# Monothiol glutaredoxin-5 and a nanobody, mutation by mutation

The target is monothiol glutaredoxin-5, mitochondrial, from Fungi.

Target sequence: MFARAGLRTLLAQRRSLSDEARKLIDDAVNKNTLVVFMKGSPEAPQCGFSRAVCQILEVQGVPREKIMSFNCLEDPELREGIKEYSDWPTIPQVYVKGEFVGGCDIMISMHQSGELEKLLVAEGLAEELPPLAEEK

Starting binder, a nanobody, numbered straight along the chain like the target: EVQLVESGGGLVQPGGSLRLSCAASDYAANAPLMGWYRQAPGKGREFVAAIFMGYLLIYADSVKGRFTISRDNSKNTVYLQMNSLRAEDTAVYYCAAILDDDEFDYYWGQGTQVTVSS

Co-folded model of the target and the binder:
């Protein structure tokens, strides 16, 4: 169950995460509409799961300029810190409007169900996709 | 133990077709991401195509529209159908299974040679 408790309440309970690292992550996810912590960049993903998340966003029509990305291969403290921040053990991680959406498996599940499109359109990150084309 | 065995490579004329197969051990068949990379002589290994979570198909731009990746779960086998082959497709093709990017659980087969020659 994704708790309705604020992300900041969870952060208070996670004080073992460096105060400096927690603040940097918190600022990033709250000051940008779409944030992706990944290996590489949207232009040059450096692992398969990060490539898959970028492919999902591309299929959904998200312009690359709307993606604020952080390359966790360049910052080991960030790489481990984001896992404590989100309570999620892997990279990549996607945030929308300060809310953790999920990693690669959740992103694909939401993509298949249509929930990702609804979220992205509601937040102005993508335009509505045409309905699924039917033969006839 | 993780095992990936490629087959289906060979010599083909430009415009021809080949179908590569990658048989995966039971453990490797549970990988969230399986796919194909290739390495031409004197070049680095490059991404070709992958299936993520049995659903999302991902292709390098250079092969879109010509290559099709698919999976037969009953045989734990991933296929790469390569059509309209070109000389620049000449490479050793490697099957890959990625169980966990963060734990460096990347597994590779030994490769199968594809040669496109007029």
């Amino acid at each position: 169950m994704f708790a309705r408790a604020g992300l900041r309440t969870l952060l208070a309970q996670r004080r073992s995460l460096s105060d400096e690292a927690r603040k940097l992550i918190d600022d990033a996810v709250n000051k940008n509409t779409l944030v992706v912590f990944m290996k590489g960049s949207p232009e040059a993903p450096q692992c398969g799961f990060s490539r898959a998340v970028c492919q999902i966003l591309e299929v959904q029509g998200v312009p690359r300029e709307k993606i604020m990305s952080f390359n966790c291969l360049e910052d080991p403290e960030l790489r481990e810190g984001i896992k404590e921040y989100s309570d999620w053990p892997t990279i990549p991680q996607v945030y929308v409007k300060g809310e953790f959406v999920g990693g690669c498996d959740i992103m694909i599940s939401m993509h298949q169900s249509g929930e990702l499109e609804k979220l992205l359109v509601a937040e102005g990150l993508a335009e509505e996709l045409p309905p699924l084309a039917e033969e006839k | 133990e993780v095992q990936l065995v490629e087959s289906g490579g060979g010599l083909v004329q430009p415009g021809g077709s080949l179908r590569l197969s990658c048989a995966a051990s039971d453990y490797a068949a549970n990988a969230p991401l399986m796919g194909w990379y290739r390495q031409a002589p004197g070049k680095g290994r490059e991404f070709v195509a992958a299936i993520f979570m049995g659903y999302l198909l991902i292709y390098a731009d250079s092969v879109k529209g010509r290559f099709t990746i698919s999976r037969d779960n009953s045989k734990n086998t991933v296929y790469l159908q390569m059509n309209s082959l070109r000389a620049e497709d000449t490479a050793v093709y490697y099957c890959a299974a990625i169980l966990d990017d963060d734990e460096f659980d990347y597994y590779w087969g030994q490769g199968t040679q594809v040669t496109v020659s007029s």

Every structure and every change in binding described here is a computational model's prediction; nothing was observed in an experiment.

## Round 1: Leu33 to Glu

The first mutation is in CDR1 of the binder, where Leu33 rests against the target's Gly48 and Phe49. It swaps an oily side chain for a negatively charged one.

The binder is changed by Leu33 to Glu, and what follows for binding is a predicted impairment. The starting design remains the running best.

The model gives no reliable placement for Glu33, so its new contacts can't be read. A likely cost is the apolar contact with Phe49, which a charged side chain replaces poorly.

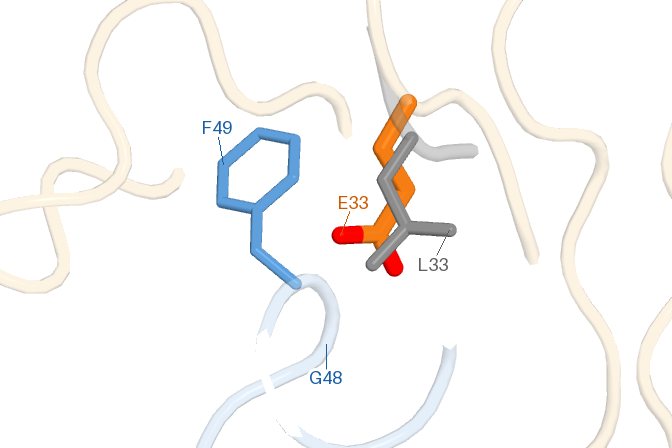
Leu33 to Glu in the binder, with the old side chain in gray, the new one in orange and the target's Gly48 and Phe49 in blue. Dashes in these pictures mark polar contacts in a single prediction; the text counts only contacts that most of the models share.

## Round 2: Met53 to Phe

Met53 sits in CDR2 and touches the target's Ile108. Phe keeps the position apolar but adds an aromatic ring.

Affinity class for Met53 to Phe: compromised, according to the prediction. The starting design is still the running best.

The variant's pose is too uncertain to show what Phe53 would touch. Since Phe is also apolar, the contacts don't explain the loss; the bulkier ring may simply not fit among its present neighbors.

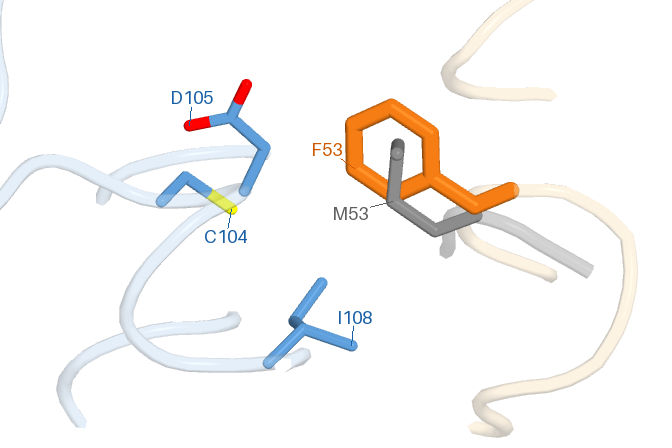
Met53 to Phe in the binder, near the target's Cys104, Asp105 and Ile108.

## Round 3: Asp101 to Val

Asp101 is in CDR3. Its side chain hydrogen-bonds to the backbone of the target's Gly48 and Phe49, its own backbone hydrogen-bonds to Lys39, and it also lies against Cys47 and Phe49. Val is apolar and uncharged.

The predicted effect on affinity of Asp101 to Val is strongly detrimental, and the running best doesn't change.

No trustworthy contacts come out of the model for Val101. The plain inference is that Val's side chain can't form hydrogen bonds, so those to Gly48 and Phe49 have no replacement.

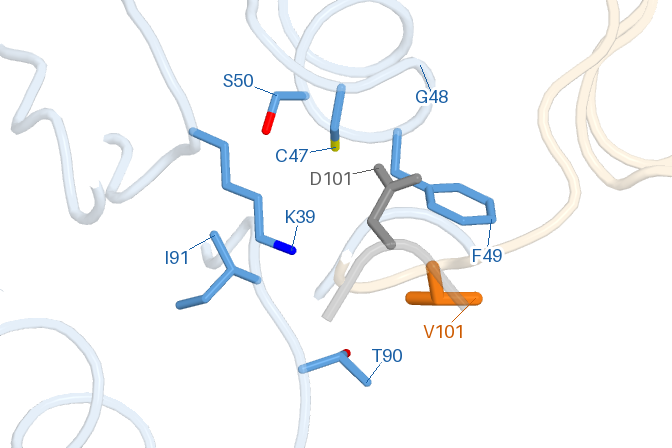
Asp101 to Val in the binder, with the target's Lys39, Cys47, Gly48, Phe49, Ser50, Thr90 and Ile91.

## Round 4: Met53 to Phe, Leu56 to Phe, Ile98 to Val, Glu103 to Ser

Here four mutations go in together. In CDR2, Met53 touches the target's Ile108, and Leu56 touches Ala52, Gln55, Ile56 and Ile108. In CDR3, Ile98 only grazes Gly48 and Phe49, while Glu103 has no steady partner on the target.

Introduced into the binder, this set gives an affinity that is improved, by the model's estimate. The four-mutation design becomes the running best.

Phe53 now reaches Phe49, Cys104, Asp105 and Ile108, and Phe56 meets Ile56, Ile108, His111 and Gln112. Val98 rests on Phe49, and Ser103 lightly brushes Lys39. Some contacts go, including the hydrogen bond from Asp101's backbone to Lys39. The wider aromatic contact in CDR2 may be what helps, but the mutations came as a group, so none can be credited alone. Met53 to Phe by itself was predicted to hurt in the starting design.

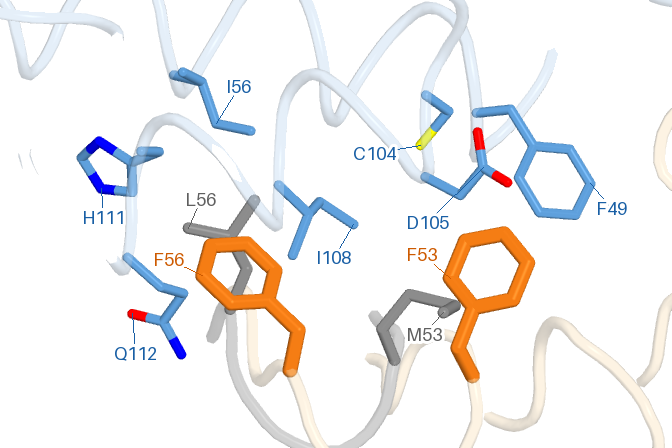
Met53 to Phe and Leu56 to Phe in the binder, with the target's Phe49, Ile56, Cys104, Asp105, Ile108, His111 and Gln112.

## Round 5: Phe52 to Lys

Phe52, in CDR2, lies against the target's Gly48, Phe49, Ala52 and Ile108. Lys puts a positive charge in its place.

Following Phe52 to Lys, this binder is predicted to bind the target much less tightly. The running best stays as it was.

Lys52 has no dependable pose. Its neighbors on the target are largely apolar, so the likely problem is a charge with nothing there to pair with.

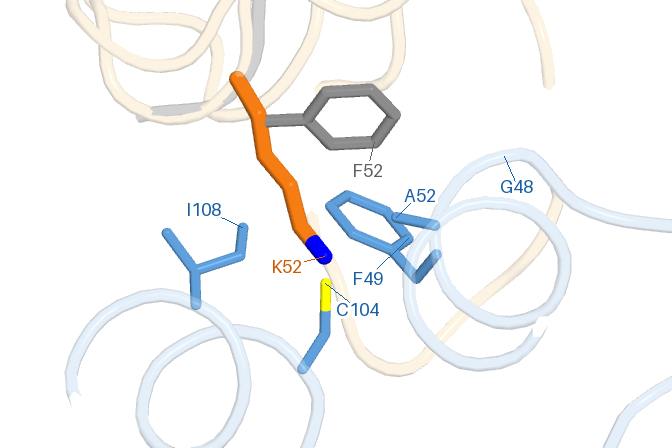
Phe52 to Lys in the binder, laid onto the earlier design's pose, with the target's Gly48, Phe49, Ala52, Cys104 and Ile108.

## Round 6: Phe56 to Val

Phe56 arrived in CDR2 with the group of four and touches the target's Ile56, Ile108, His111 and Gln112. Val is still apolar, but much smaller and not aromatic.

The binder is changed by Phe56 to Val, and what follows for binding is a large impairment, as modelled. Phe56 stays in the running best.

The model can't place Val56 with confidence. A short side chain probably can't cover the surface that the ring covers.

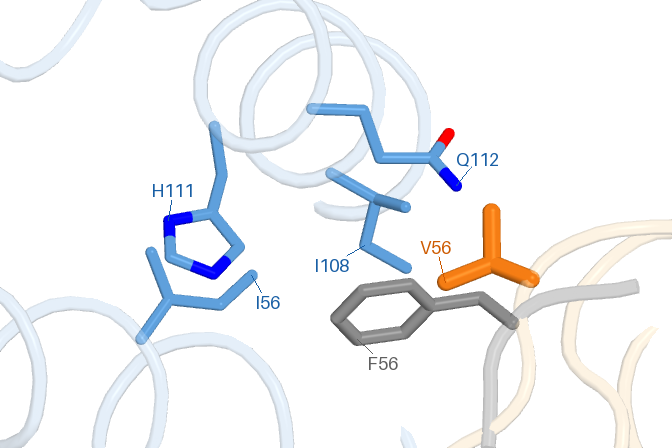
Phe56 to Val in the binder, with the target's Ile56, Ile108, His111 and Gln112.

## Round 7: Ile58 to Val

Ile58, at the far end of CDR2, touches the target's Ala52 and Gln55. Val has nearly the same shape, with one carbon fewer.

Affinity class for Ile58 to Val: badly compromised in the prediction. Ile58 is kept.

Again, the variant's contacts are not resolved. Lost apolar contact is the natural guess, though so small a trim doesn't obviously account for so large a drop.

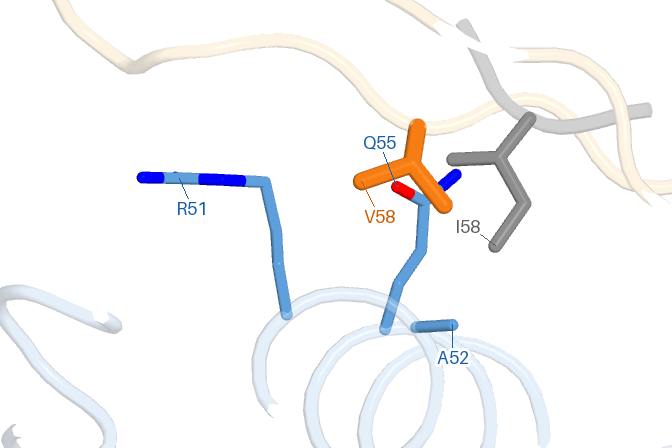
Ile58 to Val in the binder, with the target's Arg51, Ala52 and Gln55.

## Round 8: Asp102 to Phe

Asp102 is in CDR3. Its side chain forms salt bridges with the target's Arg79 and Lys83, its backbone hydrogen-bonds to Lys39 and Arg79, and it also contacts Thr90. Phe is large, apolar and uncharged.

The expected effect on affinity of Asp102 to Phe is severely detrimental, and the running best is unchanged.

Where Phe102 would settle is unclear. What is certain is that it carries no negative charge, so the salt bridges to Arg79 and Lys83 can't form, which likely explains much of the loss.

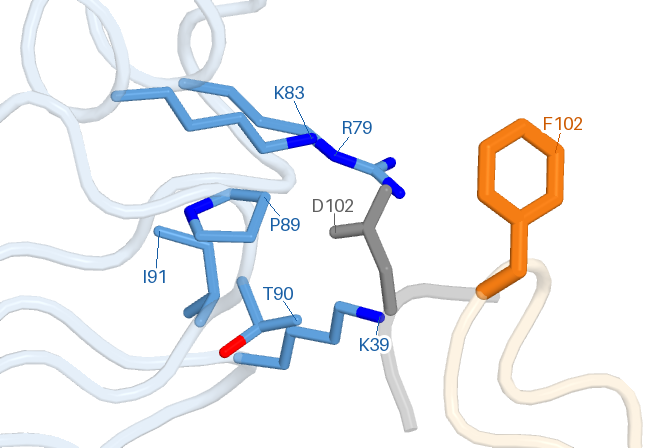
Asp102 to Phe in the binder, laid onto the earlier design's pose, with the target's Lys39, Arg79, Lys83, Pro89, Thr90 and Ile91.

## Round 9: Phe52 to Leu

This is a second mutation at CDR2 position 52, where Phe touches the target's Gly48, Phe49, Ala52 and Ile108. Leu is smaller but still apolar.

Introduced into the binder, Phe52 to Leu gives an affinity that is improved, on the model's reckoning. The running best now carries Leu52.

Leu52 keeps its hold on Phe49 and gives up the other contacts. Elsewhere, the binder's Phe104 trades the target's Cys47 for Leu73. The contacts don't really explain a gain; they suggest only that this spot accepts a smaller side chain if it stays apolar.

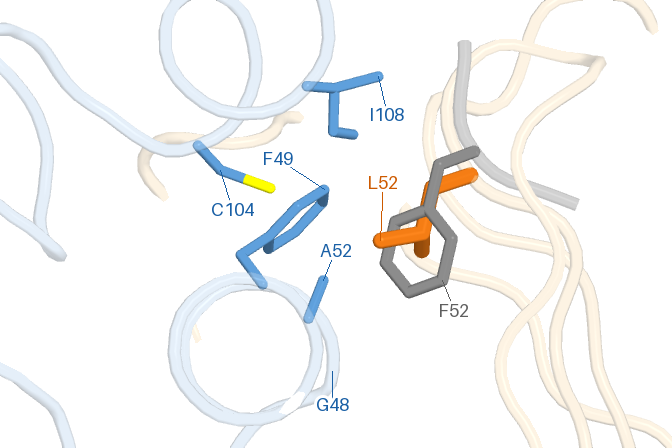
Phe52 to Leu in the binder, with the target's Gly48, Phe49, Ala52, Cys104 and Ile108.

## Round 10: Ile58 to Leu

Back at the end of CDR2, Ile58 now touches the target's Gly48, Arg51, Ala52 and Gln55. Leu has the same number of carbons, branched differently.

Following Ile58 to Leu, this binder is predicted to bind the target less tightly. Ile58 stays in the running best.

Leu58 still meets Arg51, Ala52 and Gln55 but loses Gly48, and Phe104 loses Leu73. With size and polarity matched, the shape of the side chain seems the likeliest reason.

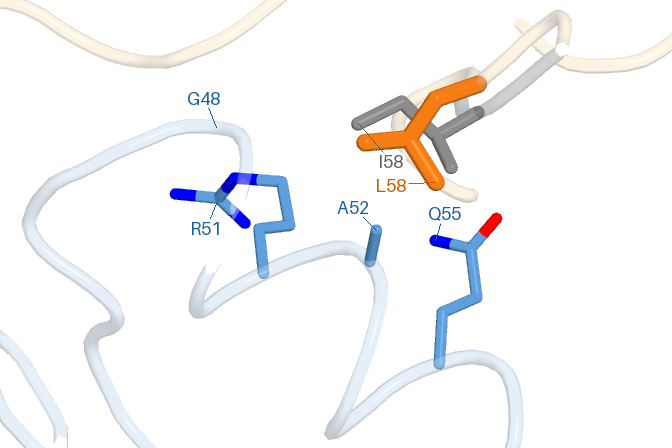
Ile58 to Leu in the binder, with the target's Gly48, Arg51, Ala52 and Gln55.

## Round 11: Leu33 to Glu

The mutation from the first round returns in a changed binder, which now has Leu52, Phe53, Phe56, Val98 and Ser103. Leu33, in CDR1, still rests against the target's Gly48 and Phe49.

The binder is changed by Leu33 to Glu, and what follows for binding is a predicted enhancement. Glu33 joins the running best.

Glu33's side chain now hydrogen-bonds to the backbone of Gly48, a plausible source of the gain. Leu52 also picks up Gly48, while Val98 lets go of Phe49. One less welcome feature is the binder's Asp61 coming near the target's Glu58, which has the same charge. The contacts don't show which earlier change lets Glu succeed here.

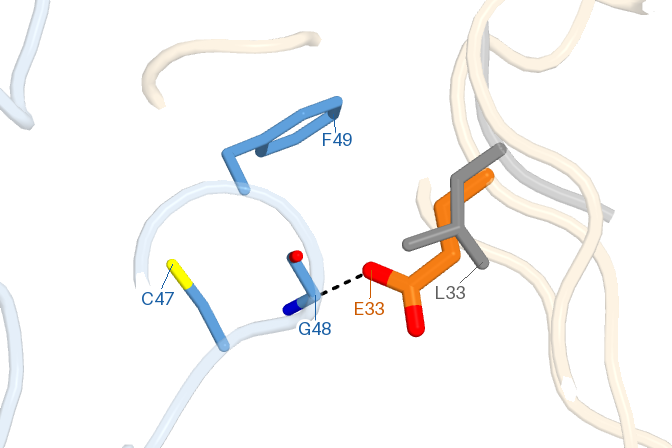
Leu33 to Glu in the binder, with the target's Cys47, Gly48 and Phe49.

## Round 12: Ser103 to Phe

Ser103, in CDR3, just brushes the target's Lys39. Phe is far larger and apolar.

Affinity class for Ser103 to Phe: compromised, as computed. Ser103 stays.

Phe103 actually gains contacts, touching Phe49 and Thr90 while its backbone hydrogen-bonds to Lys39. Meanwhile Phe56 loses Ile56, Ile58 loses Gly48 and Asp101 loses Phe49. Perhaps the bulky ring wins its own contacts at the expense of better ones.

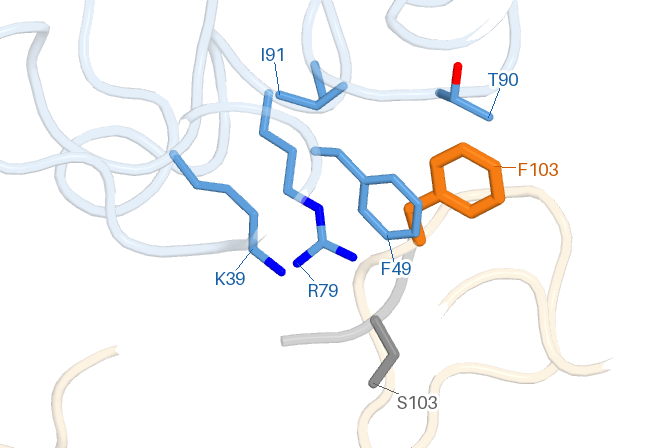
Ser103 to Phe in the binder, with the target's Lys39, Phe49, Arg79, Thr90 and Ile91.

## Round 13: Phe53 to Ile

Phe53, in CDR2, touches the target's Phe49, Cys104, Asp105 and Ile108. Ile is apolar too, but smaller and without a ring.

The predicted effect on affinity of Phe53 to Ile is detrimental, so the running best keeps Phe53.

Ile53 makes only faint contact with Phe49, Asp105 and Ile108, and none with Cys104. The smaller side chain probably leaves too much of this surface uncovered.

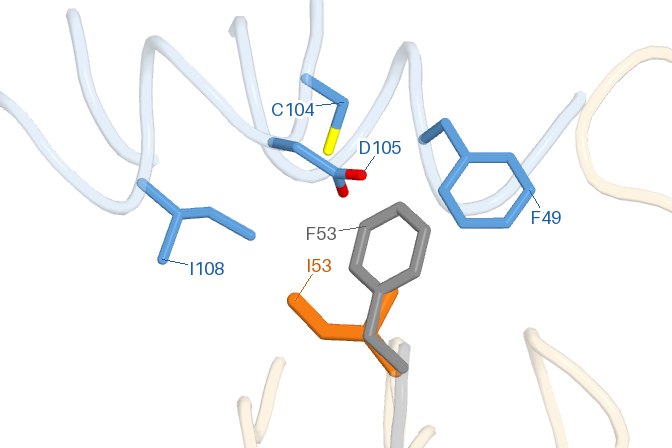
Phe53 to Ile in the binder, with the target's Phe49, Cys104, Asp105 and Ile108.

## Round 14: Leu52 to Gly, Phe53 to Ile, Tyr55 to Phe, Asp102 to Tyr

Another group of four. In CDR2, Leu52 touches the target's Gly48 and Phe49, Phe53 touches Phe49, Cys104, Asp105 and Ile108, and Tyr55 touches Ile108. In CDR3, Asp102 has its salt bridges to Arg79 and Lys83, its backbone hydrogen bonds to Lys39 and Arg79, and its contact with Thr90.

Introduced into the binder, this set gives an affinity that is heavily compromised, the model predicts. The running best stands.

None of the new side chains has a reliable pose. Losing Asp102's charge probably matters, but the blame can't be divided, and Tyr55 to Phe is never tested alone.

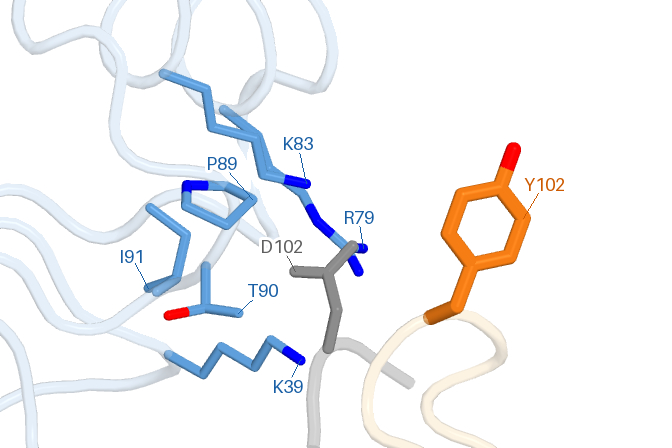
Asp102 to Tyr in the binder, laid onto the earlier design's pose, with the target's Lys39, Arg79, Lys83, Pro89, Thr90 and Ile91.

## Round 15: Phe104 to Asp

Phe104, in CDR3, lies against the target's Gln46, Cys47 and Leu73. Asp is small and negatively charged.

Following Phe104 to Asp, this binder is predicted to bind the target more tightly. The mutation is carried into the running best.

Asp104 gives up the old contacts and forms salt bridges with Lys39 and Arg79. Pairing opposite charges is the likely reason for the gain.

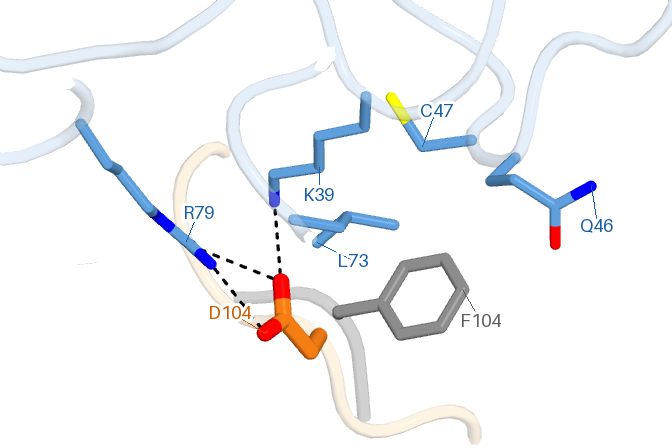
Phe104 to Asp in the binder, with the target's Lys39, Gln46, Cys47, Leu73 and Arg79.

## The final binder

The last running best is the overall best, predicted to bind far more tightly than the starting design. It carries Glu33, Leu52, Phe53, Phe56, Val98, Ser103 and Asp104.

Final binder sequence: EVQLVESGGGLVQPGGSLRLSCAASDYAANAPEMGWYRQAPGKGREFVAAILFGYFLIYADSVKGRFTISRDNSKNTVYLQMNSLRAEDTAVYYCAAVLDDDSDDYYWGQGTQVTVSS

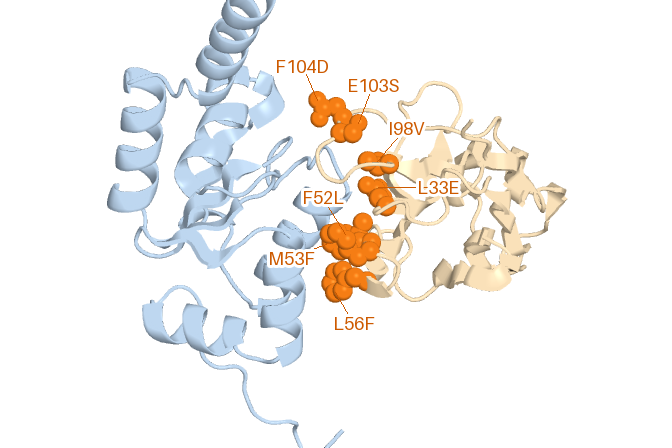
The whole final complex, with the target in pale blue, the binder in pale orange and the side chains that differ from the start as orange spheres.

## What this target wants from a binder

The predictions favor a binder with an apolar CDR2 and an acidic CDR3. In CDR2, positions 53 and 56 favor Phe against the target's Ile108 and its neighbors, and smaller apolar replacements lose out in the later designs. That preference depends on context, since Phe53 alone looks worse in the starting design. Position 52 favors Leu over Phe, and Lys there is best avoided. Position 58 favors Ile, with even Val and Leu predicted to cost affinity.

In CDR3, Asp101 serves the backbone of Gly48 and Phe49, and Val is a poor substitute. Asp102 and Asp104 answer the positive charges of Lys39, Arg79 and Lys83, so an uncharged side chain at 102 is a poor bet. Position 103 favors small Ser over bulky Phe.

In CDR1, Glu33 is favored only in the later background, where it reaches the backbone of Gly48. A mutation that fails in one design can therefore merit another try once its surroundings change.